Mutating a minibinder against the ferric uptake regulation protein

The target was the ferric uptake regulation protein from Pseudomonadota.

Target sequence: MTPSPISIDSSPSDTGQALAQAETLCQERGVRLTDLRRRVLEIIWSHSKPMGAYAILDVLRDDGRQGAPPTVYRALDFLLEQGLIHRLASLNVYAGCCQPDSRHGGQFLICRDCGQVNEMNSPAVENLLGAEAAARRFEVLTQMVEVLGRCPDCQRGTLSDVG

Starting binder sequence: GRYRTRLIRLRGYDFELNLDEDDGYVYFRITLPNGRVIDGKVDFDFEEDVDDMEDEELVRRVLRLARRAGINVYRVYRDFFAQ

Here is the predicted structure of the unmutated complex.
């Protein structure tokens, strides 16, 4: 059995599917996915690179909305609480969560050259970290793994430049 | 409310500091000389009169708070505290 390759294409249908899933989950949980919360999630999913709060604010203002940083941060806090997005601490940016109904932490491969981020949800990595924590009698509440490196596209560009 | 914006340019950096006294936060956007942006939110003690603080004093306070909160401001912090 061949494991699925890690390959994420951001497209309008991916954004639409993420929004539909978010609407279903919020309804089931009895929380409101307000127009603003929905729009912030849409912005995050529709951009090829993760965005910081002020970049999101800029898009909202380009939409003609009157927005201030507290408004964006409150929407981000809601989306984080619902597991619909992740905060990537190493870059101070936000990325959409591919599995919002199962986990609130994540494993990410981050390209330091182009900024592309791919979510990797490896049970083997999760179990290894859990076992290491248990050996130290450490209780794991959540795991967030950020791996900085270079994506295949940037590696090809670098090899081309060297050659 | 007690929500105010201060725009500060120091040492080639642009700081947009949004002071939310009601909630006790400073929201910041720092634009580096190369155009890169770092933004974030820090808990801020408004018991001091912020209006009387010099720009550099306020910026240094925000940078300390951001570093303590784990926000990656190392490049900027270094320029304000390395000497």
């Amino acid at each position: 059995m061949t494991p699925s390759p890690i390959s994420i294409d951001s497209s309008p249908s991916d954004t639409g599917q993420a929004l539909a899933q978010a609407e279903t989950l919020c309804q089931e949980r009895g929380v409101r996915l307000t127009d603003l919360r929905r729009r912030v999630l849409e912005i995050i999913w529709s951009h090829s690179k993760p965005m910081g709060a002020y970049a999101i604010l800029d898009v909202l203002r380009d939409d003609g909305r009157q927005g201030a940083p507290p408004t964006v941060y409150r929407a981000l806090d809601f989306l984080l609480e619902q597991g619909l997005i992740h905060r990537l601490a190493s870059l101070n940016v936000y990325a959409g969560c591919c599995q919002p109904d199962s986990r609130h932490g994540g494993q990410f491969l981050i390209c330091r050259d182009c900024g592309q981020v791919n979510e990797m949800n490896s049970p083997a990595v999760e179990n290894l970290l859990g076992a290491e924590a248990a050996a130290r009698r450490f209780e794991v509440l959540t795991q967030m793994v950020e791996v900085l490196g270079r994506c295949p596209d940037c590696q090809r560009g670098t090899l081309s430049d060297v050659g | 409310g007690r929500y105010r914006t201060r725009l500060i340019r120091l040492r080639g950096y642009d700081f947009e500091l949004n002071l939310d006294e009601d909630d006790g936060y400073v929201y910041f956007r720092i634009t580096l000389p190369n155009g890169r942006v770092i933004d974030g939110k820090v808990d801020f003690d408004f018991e001091e009169d912020v209006d009387d603080m010099e720009d550099e004093e306020l910026v240094r306070r925000v940078l300390r708070l951001a570093r303590r909160a784990g926000i990656n401001v190392y490049r900027v912090y270094r320029d304000f505290f390395a000497q």

All structures and binding outcomes here are computed estimates, and none has been measured.

The first design changed D to P at position 43, in the binder's fourth strand. The predicted effect was much stronger binding. Neither side chain made a steady contact with the target, but backbone hydrogen bonds appeared elsewhere, from binder F28 to target Y54 and from binder N72 to target N92. Proline restricts the backbone, so it may have helped indirectly by adjusting how the sheet sat against the target. This design became the current lead.

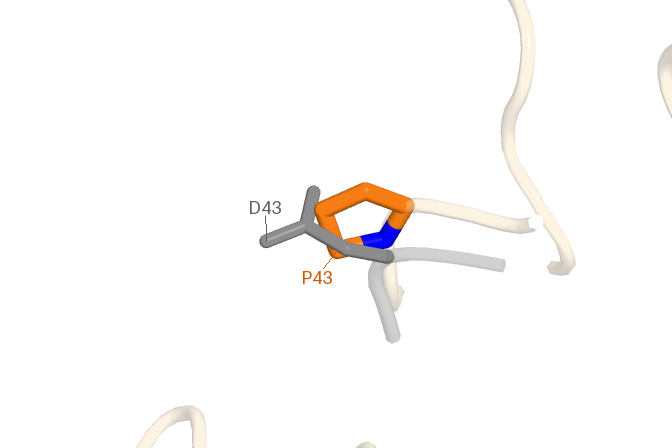
D to P at binder position 43, with the old side chain gray and the new one orange; target residues, blue in close-ups, are too distant to appear here. Here and below, any dashes link polar atoms that lie close in one sampled model; the discussion ignores those that don't recur across predictions.

Next came D to T at position 39, in the same strand. Predicted binding was sharply reduced. The aspartate had rested against target G52 and Y54 and hydrogen-bonded to the backbone of A53 and Y54, whereas the threonine variant could not be placed reliably on the target. A carboxylate is well suited to accepting hydrogen bonds from backbone amides, and a branched, neutral threonine probably could not stand in for it. D39 stayed.

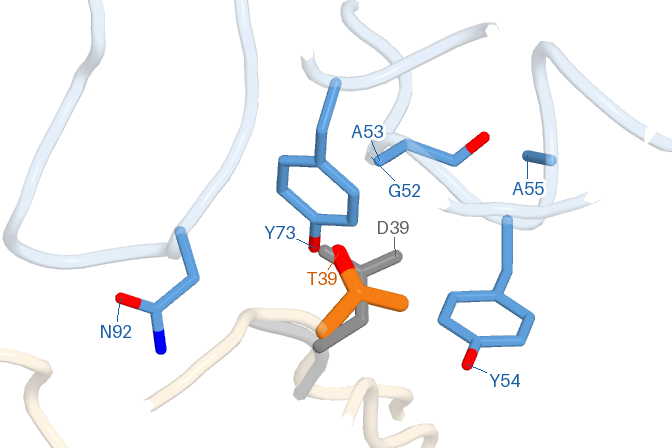
D to T at binder position 39, overlaid on the earlier pose, with target G52, A53, Y54, A55, Y73 and N92.

With N to D at position 18, in the second strand, computed affinity improved over the current lead. Both residues hydrogen-bonded to target Y54 and lay against P69, so the contacts alone did not explain the gain. One possibility is that the charged carboxylate accepted a stronger hydrogen bond than the amide had. The mutation was carried forward alongside P43.

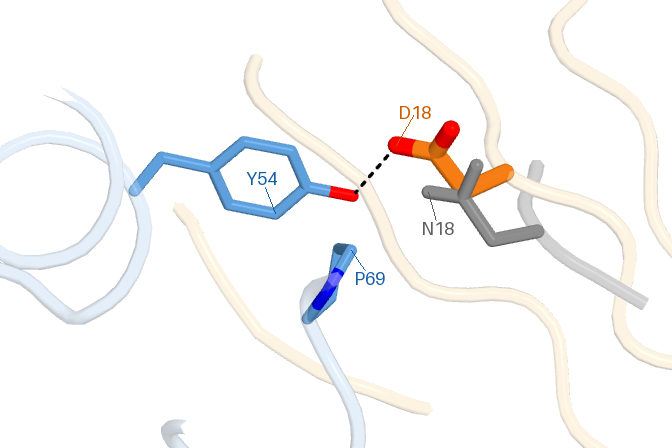
N to D at binder position 18, beside target Y54 and P69.

The following design combined Y to R at position 25 with K to R at position 41. The model suggested that the pair left affinity higher than before. Position 25, in the third strand, had no steady target contact with either residue. At position 41, in the fourth, arginine lay against target Y73 and formed a salt bridge with D77, just as lysine had. Its flat guanidinium group may suit both the ring and the carboxylate better, but the gain could not be assigned to either mutation. Both joined the current lead.

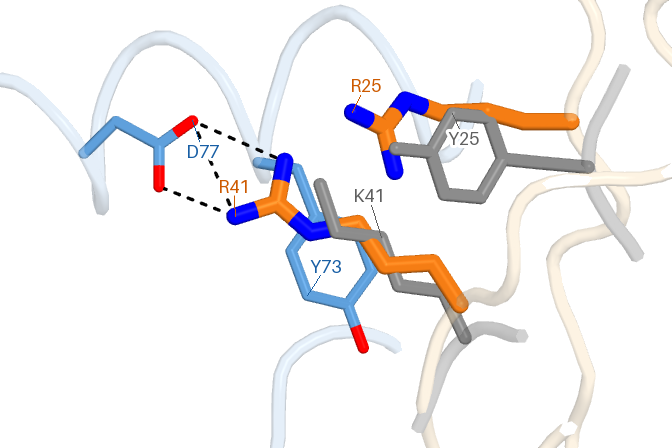
K to R at binder position 41 and Y to R at position 25, with target Y73 and D77.

For Y to V at position 27, in the third strand, the predicted effect was much weaker binding. The binder's tyrosine had made a backbone hydrogen bond to target Y54 while packing against Y54, P69, P70 and Y73. With valine, no dependable binding arrangement emerged. Those target rings offer a broad, largely nonpolar surface, which valine was presumably too short to cover. The lead kept Y27.

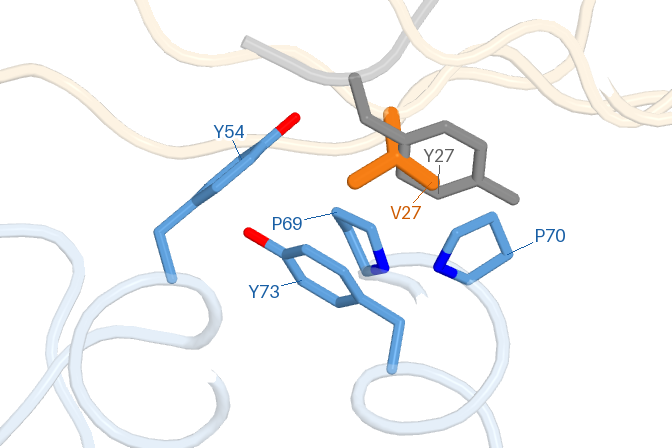
Y to V at binder position 27, among target Y54, P69, P70 and Y73.

Another design paired D to Y at position 18 with Y to I at position 27. Binding after these mutations was predicted to fall steeply. The modelled complex was too uncertain to show what replaced D18's hydrogen bond to target Y54 or Y27's broad packing. Isoleucine branches close to the backbone, as valine does, and a tyrosine at position 18 might crowd target P69, but their separate effects were unknown. Neither was kept.

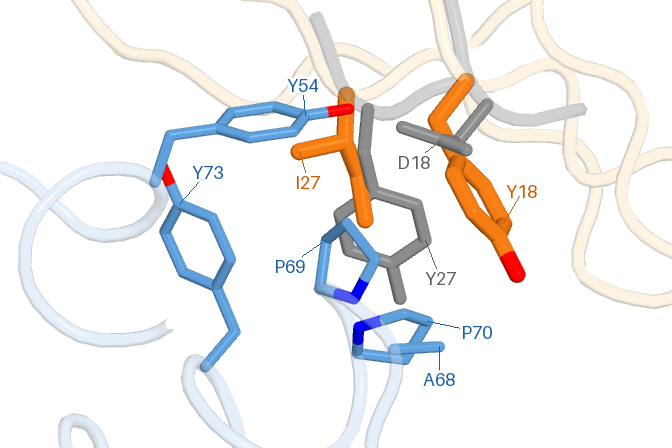
Y to I at binder position 27 and D to Y at position 18, with target Y54, A68, P69, P70 and Y73.

In silico, affinity with D to A at position 18 declined relative to the current lead. Alanine still touched target P69 but could not hydrogen-bond to Y54. That target tyrosine also lost its packing with binder Y27 and its backbone hydrogen bond from binder F28. Binder R75 moved away from the like charge of target R112, evidently without making up the difference. The polar residue at position 18 may therefore help hold Y54 in place for its other partners. D18 was retained.

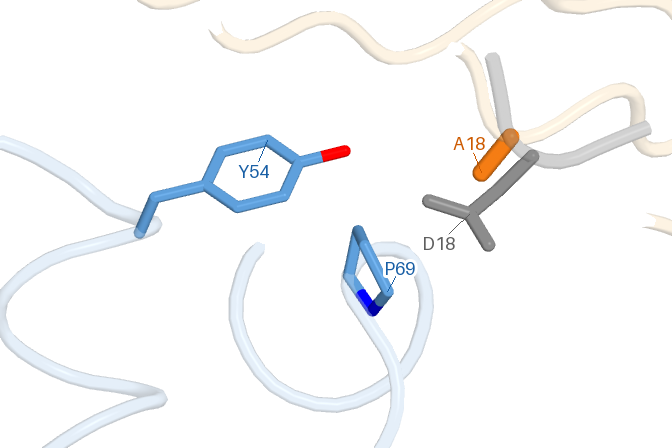
D to A at binder position 18, next to target Y54 and P69.

Then D to A at position 20 was tried together with R to N at position 29. The model put affinity about where it had been. Position 20, in the second strand, only grazed target P70 before and after. At position 29, in the third, asparagine preserved the packing against target Y54 but gave up the salt bridge to D58. That bridge seemed dispensable, unless the two mutations had offset each other. The current lead was unchanged.

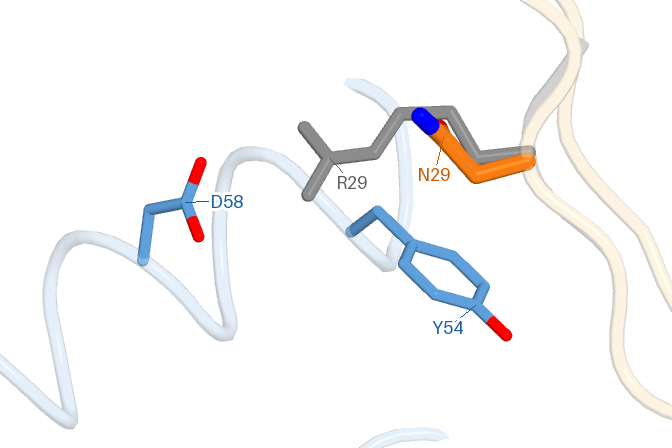
R to N at binder position 29, with target Y54 and D58.

For Y to R at position 27, the expected effect was a large loss of binding. Where tyrosine had settled among target Y54, P69, P70 and Y73, the arginine variant gave no trustworthy placement. Arginine has plenty of length, so the likelier difficulty was putting a charge among those rings with no acidic partner in the patch. The mutation was dropped.

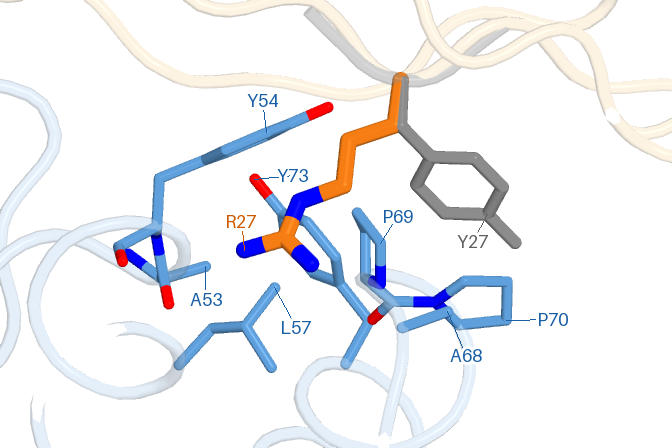
Y to R at binder position 27, overlaid on the earlier pose, with target residues including Y54, L57, P69, P70 and Y73.

After L to A at position 32, in the third strand, predicted binding was essentially unchanged. Neither leucine nor alanine made a lasting contact with the target, which fits a position that contributed little to the interface. The current lead kept its leucine.

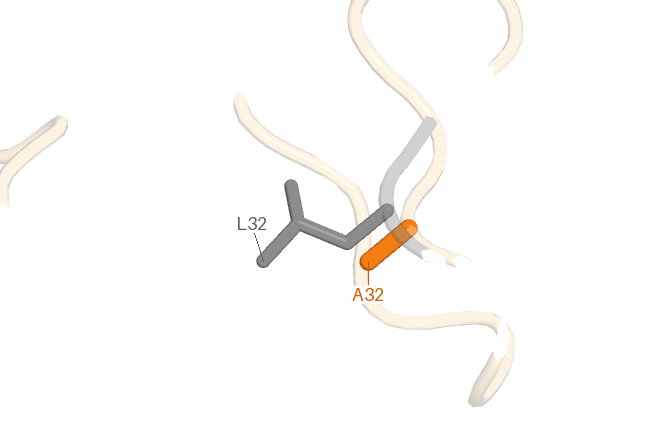
L to A at binder position 32, with no target residue near enough to be drawn.

With R to L at position 41, computed affinity fell below that of the current lead. Leucine still packed against target Y73, but the salt bridge to D77 was gone. Elsewhere, binder N72 lost its hydrogen bond to the backbone of target S90, and binder D39 gained a backbone hydrogen bond to target N92. Lysine and arginine had each offered a hydrocarbon stem for the ring and a positive tip for the acid, and leucine apparently did only the first job. R41 stayed.

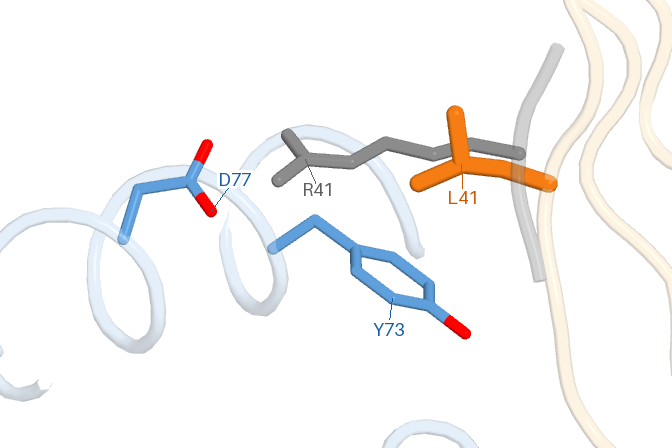
R to L at binder position 41, beside target Y73 and D77.

The next design changed E to M at position 16 and D to V at position 20, both in the second strand. The model suggested far lower affinity than before. Binder E16 had lain against target Y54 and binder D20 had only brushed P70, but the variant's position was too uncertain to read new contacts. Replacing both acids with nonpolar residues may have altered how this strand met the target, though either mutation could have been responsible. Both were discarded.

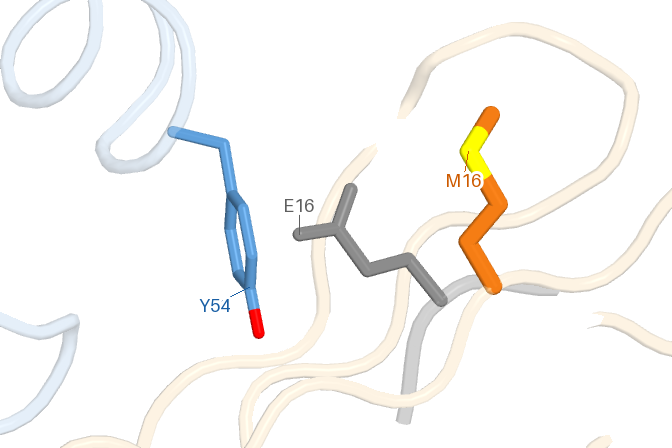
E to M at binder position 16, overlaid on the earlier pose, with target Y54.

With Y to M at position 27, the predicted result was weaker binding. Methionine kept the backbone hydrogen bond to target Y54 and the packing against Y54, P69, P70 and Y73. Only the close approach of binder R75 to target R112 disappeared, which did not explain the decline. Being long and uncharged may have let methionine fare better than valine or arginine, while its flexible chain still matched the target's rings less well than a flat aromatic group. Y27 remained.

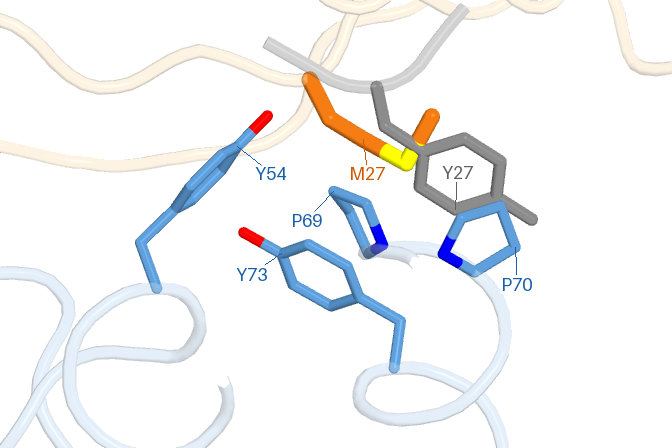
Y to M at binder position 27, among target Y54, P69, P70 and Y73.

Binding after E to G at position 16 was predicted to be reduced. Glutamate had packed against target Y54, which glycine scarcely reached. Binder F28 lost its backbone hydrogen bond to Y54 and binder Y3 lost contact with target A68, while binder D39 and I71 picked up contacts with target N92. This looked like a shift in the binder's seating, perhaps because glycine both removed support for Y54 and loosened the strand. E16 was kept.

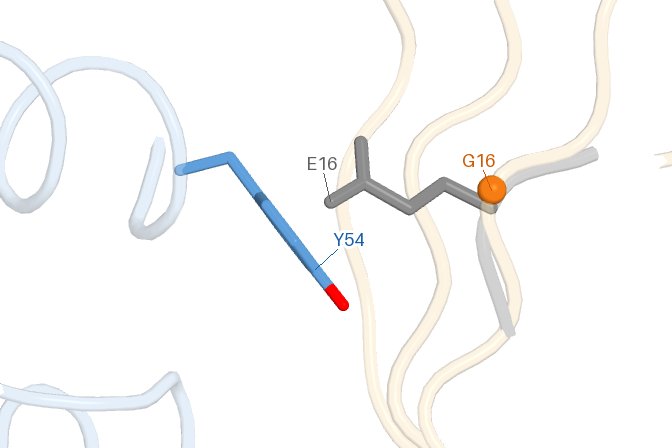
E to G at binder position 16, near target Y54.

In silico, D to L at position 39 left affinity far below the current lead. Aspartate had hydrogen-bonded to the backbone of target A53 and Y54, and with leucine no convincing complex was found. A leucine side chain cannot form those bonds at all. Taken with the threonine result, this suggested that the site favored a compact carboxylate, and D39 was left in place.

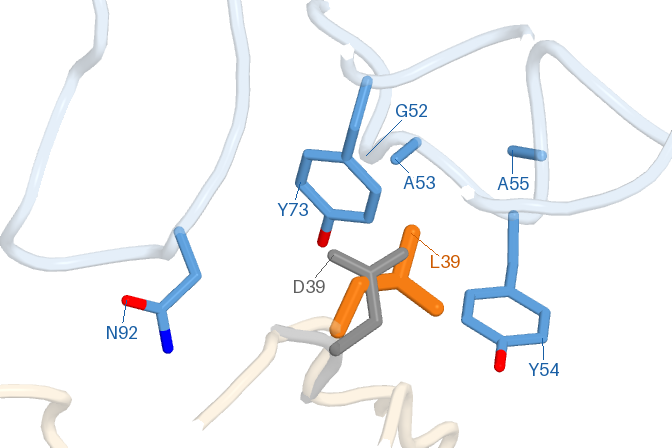
D to L at binder position 39, overlaid on the earlier pose, with target G52, A53, Y54, A55, Y73 and N92.

The best design overall was the fourth, carrying N to D at position 18, Y to R at position 25, K to R at position 41 and D to P at position 43. It was predicted to bind far better than the starting binder, and its interface was modelled with confidence.

Final binder sequence: GRYRTRLIRLRGYDFELDLDEDDGRVYFRITLPNGRVIDGRVPFDFEEDVDDMEDEELVRRVLRLARRAGINVYRVYRDFFAQ

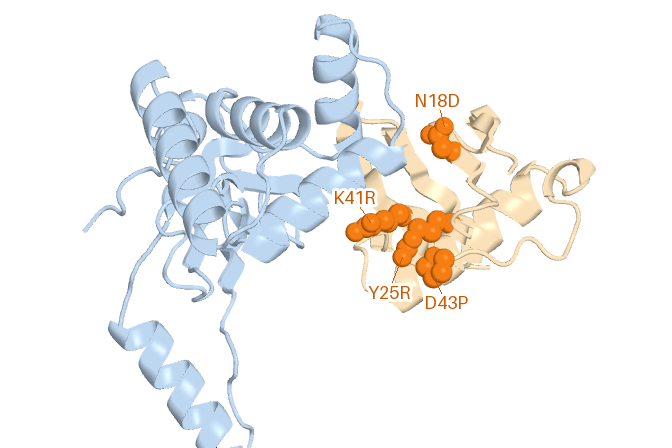
The whole final complex, with the target pale blue, the binder pale orange and the side chains that differ from the start as orange spheres.

Taken together, the predictions favored a binder sheet that surrounded target Y54 and covered P69, P70 and Y73. Binder position 27 did best with tyrosine against those rings, with methionine a poorer substitute and valine or arginine far poorer. Position 39 favored aspartate against the target backbone at A53 and Y54, and position 18 favored aspartate as a hydrogen-bond partner for Y54, ahead of asparagine or alanine. Position 16 benefited from a side chain that reached Y54, as glutamate did, and position 41 from a long, positive one spanning target Y73 and D77.

Proline at binder position 43 was strongly favored without any steady target contact, whereas binder L32 and, less certainly, the salt bridge to target D58 mattered little. The changes to avoid, on these predictions, were shortening or charging position 27, replacing the carboxylate at 18 or 39, stripping the side chain from 16, making 16 and 20 nonpolar together, and removing the positive charge at 41.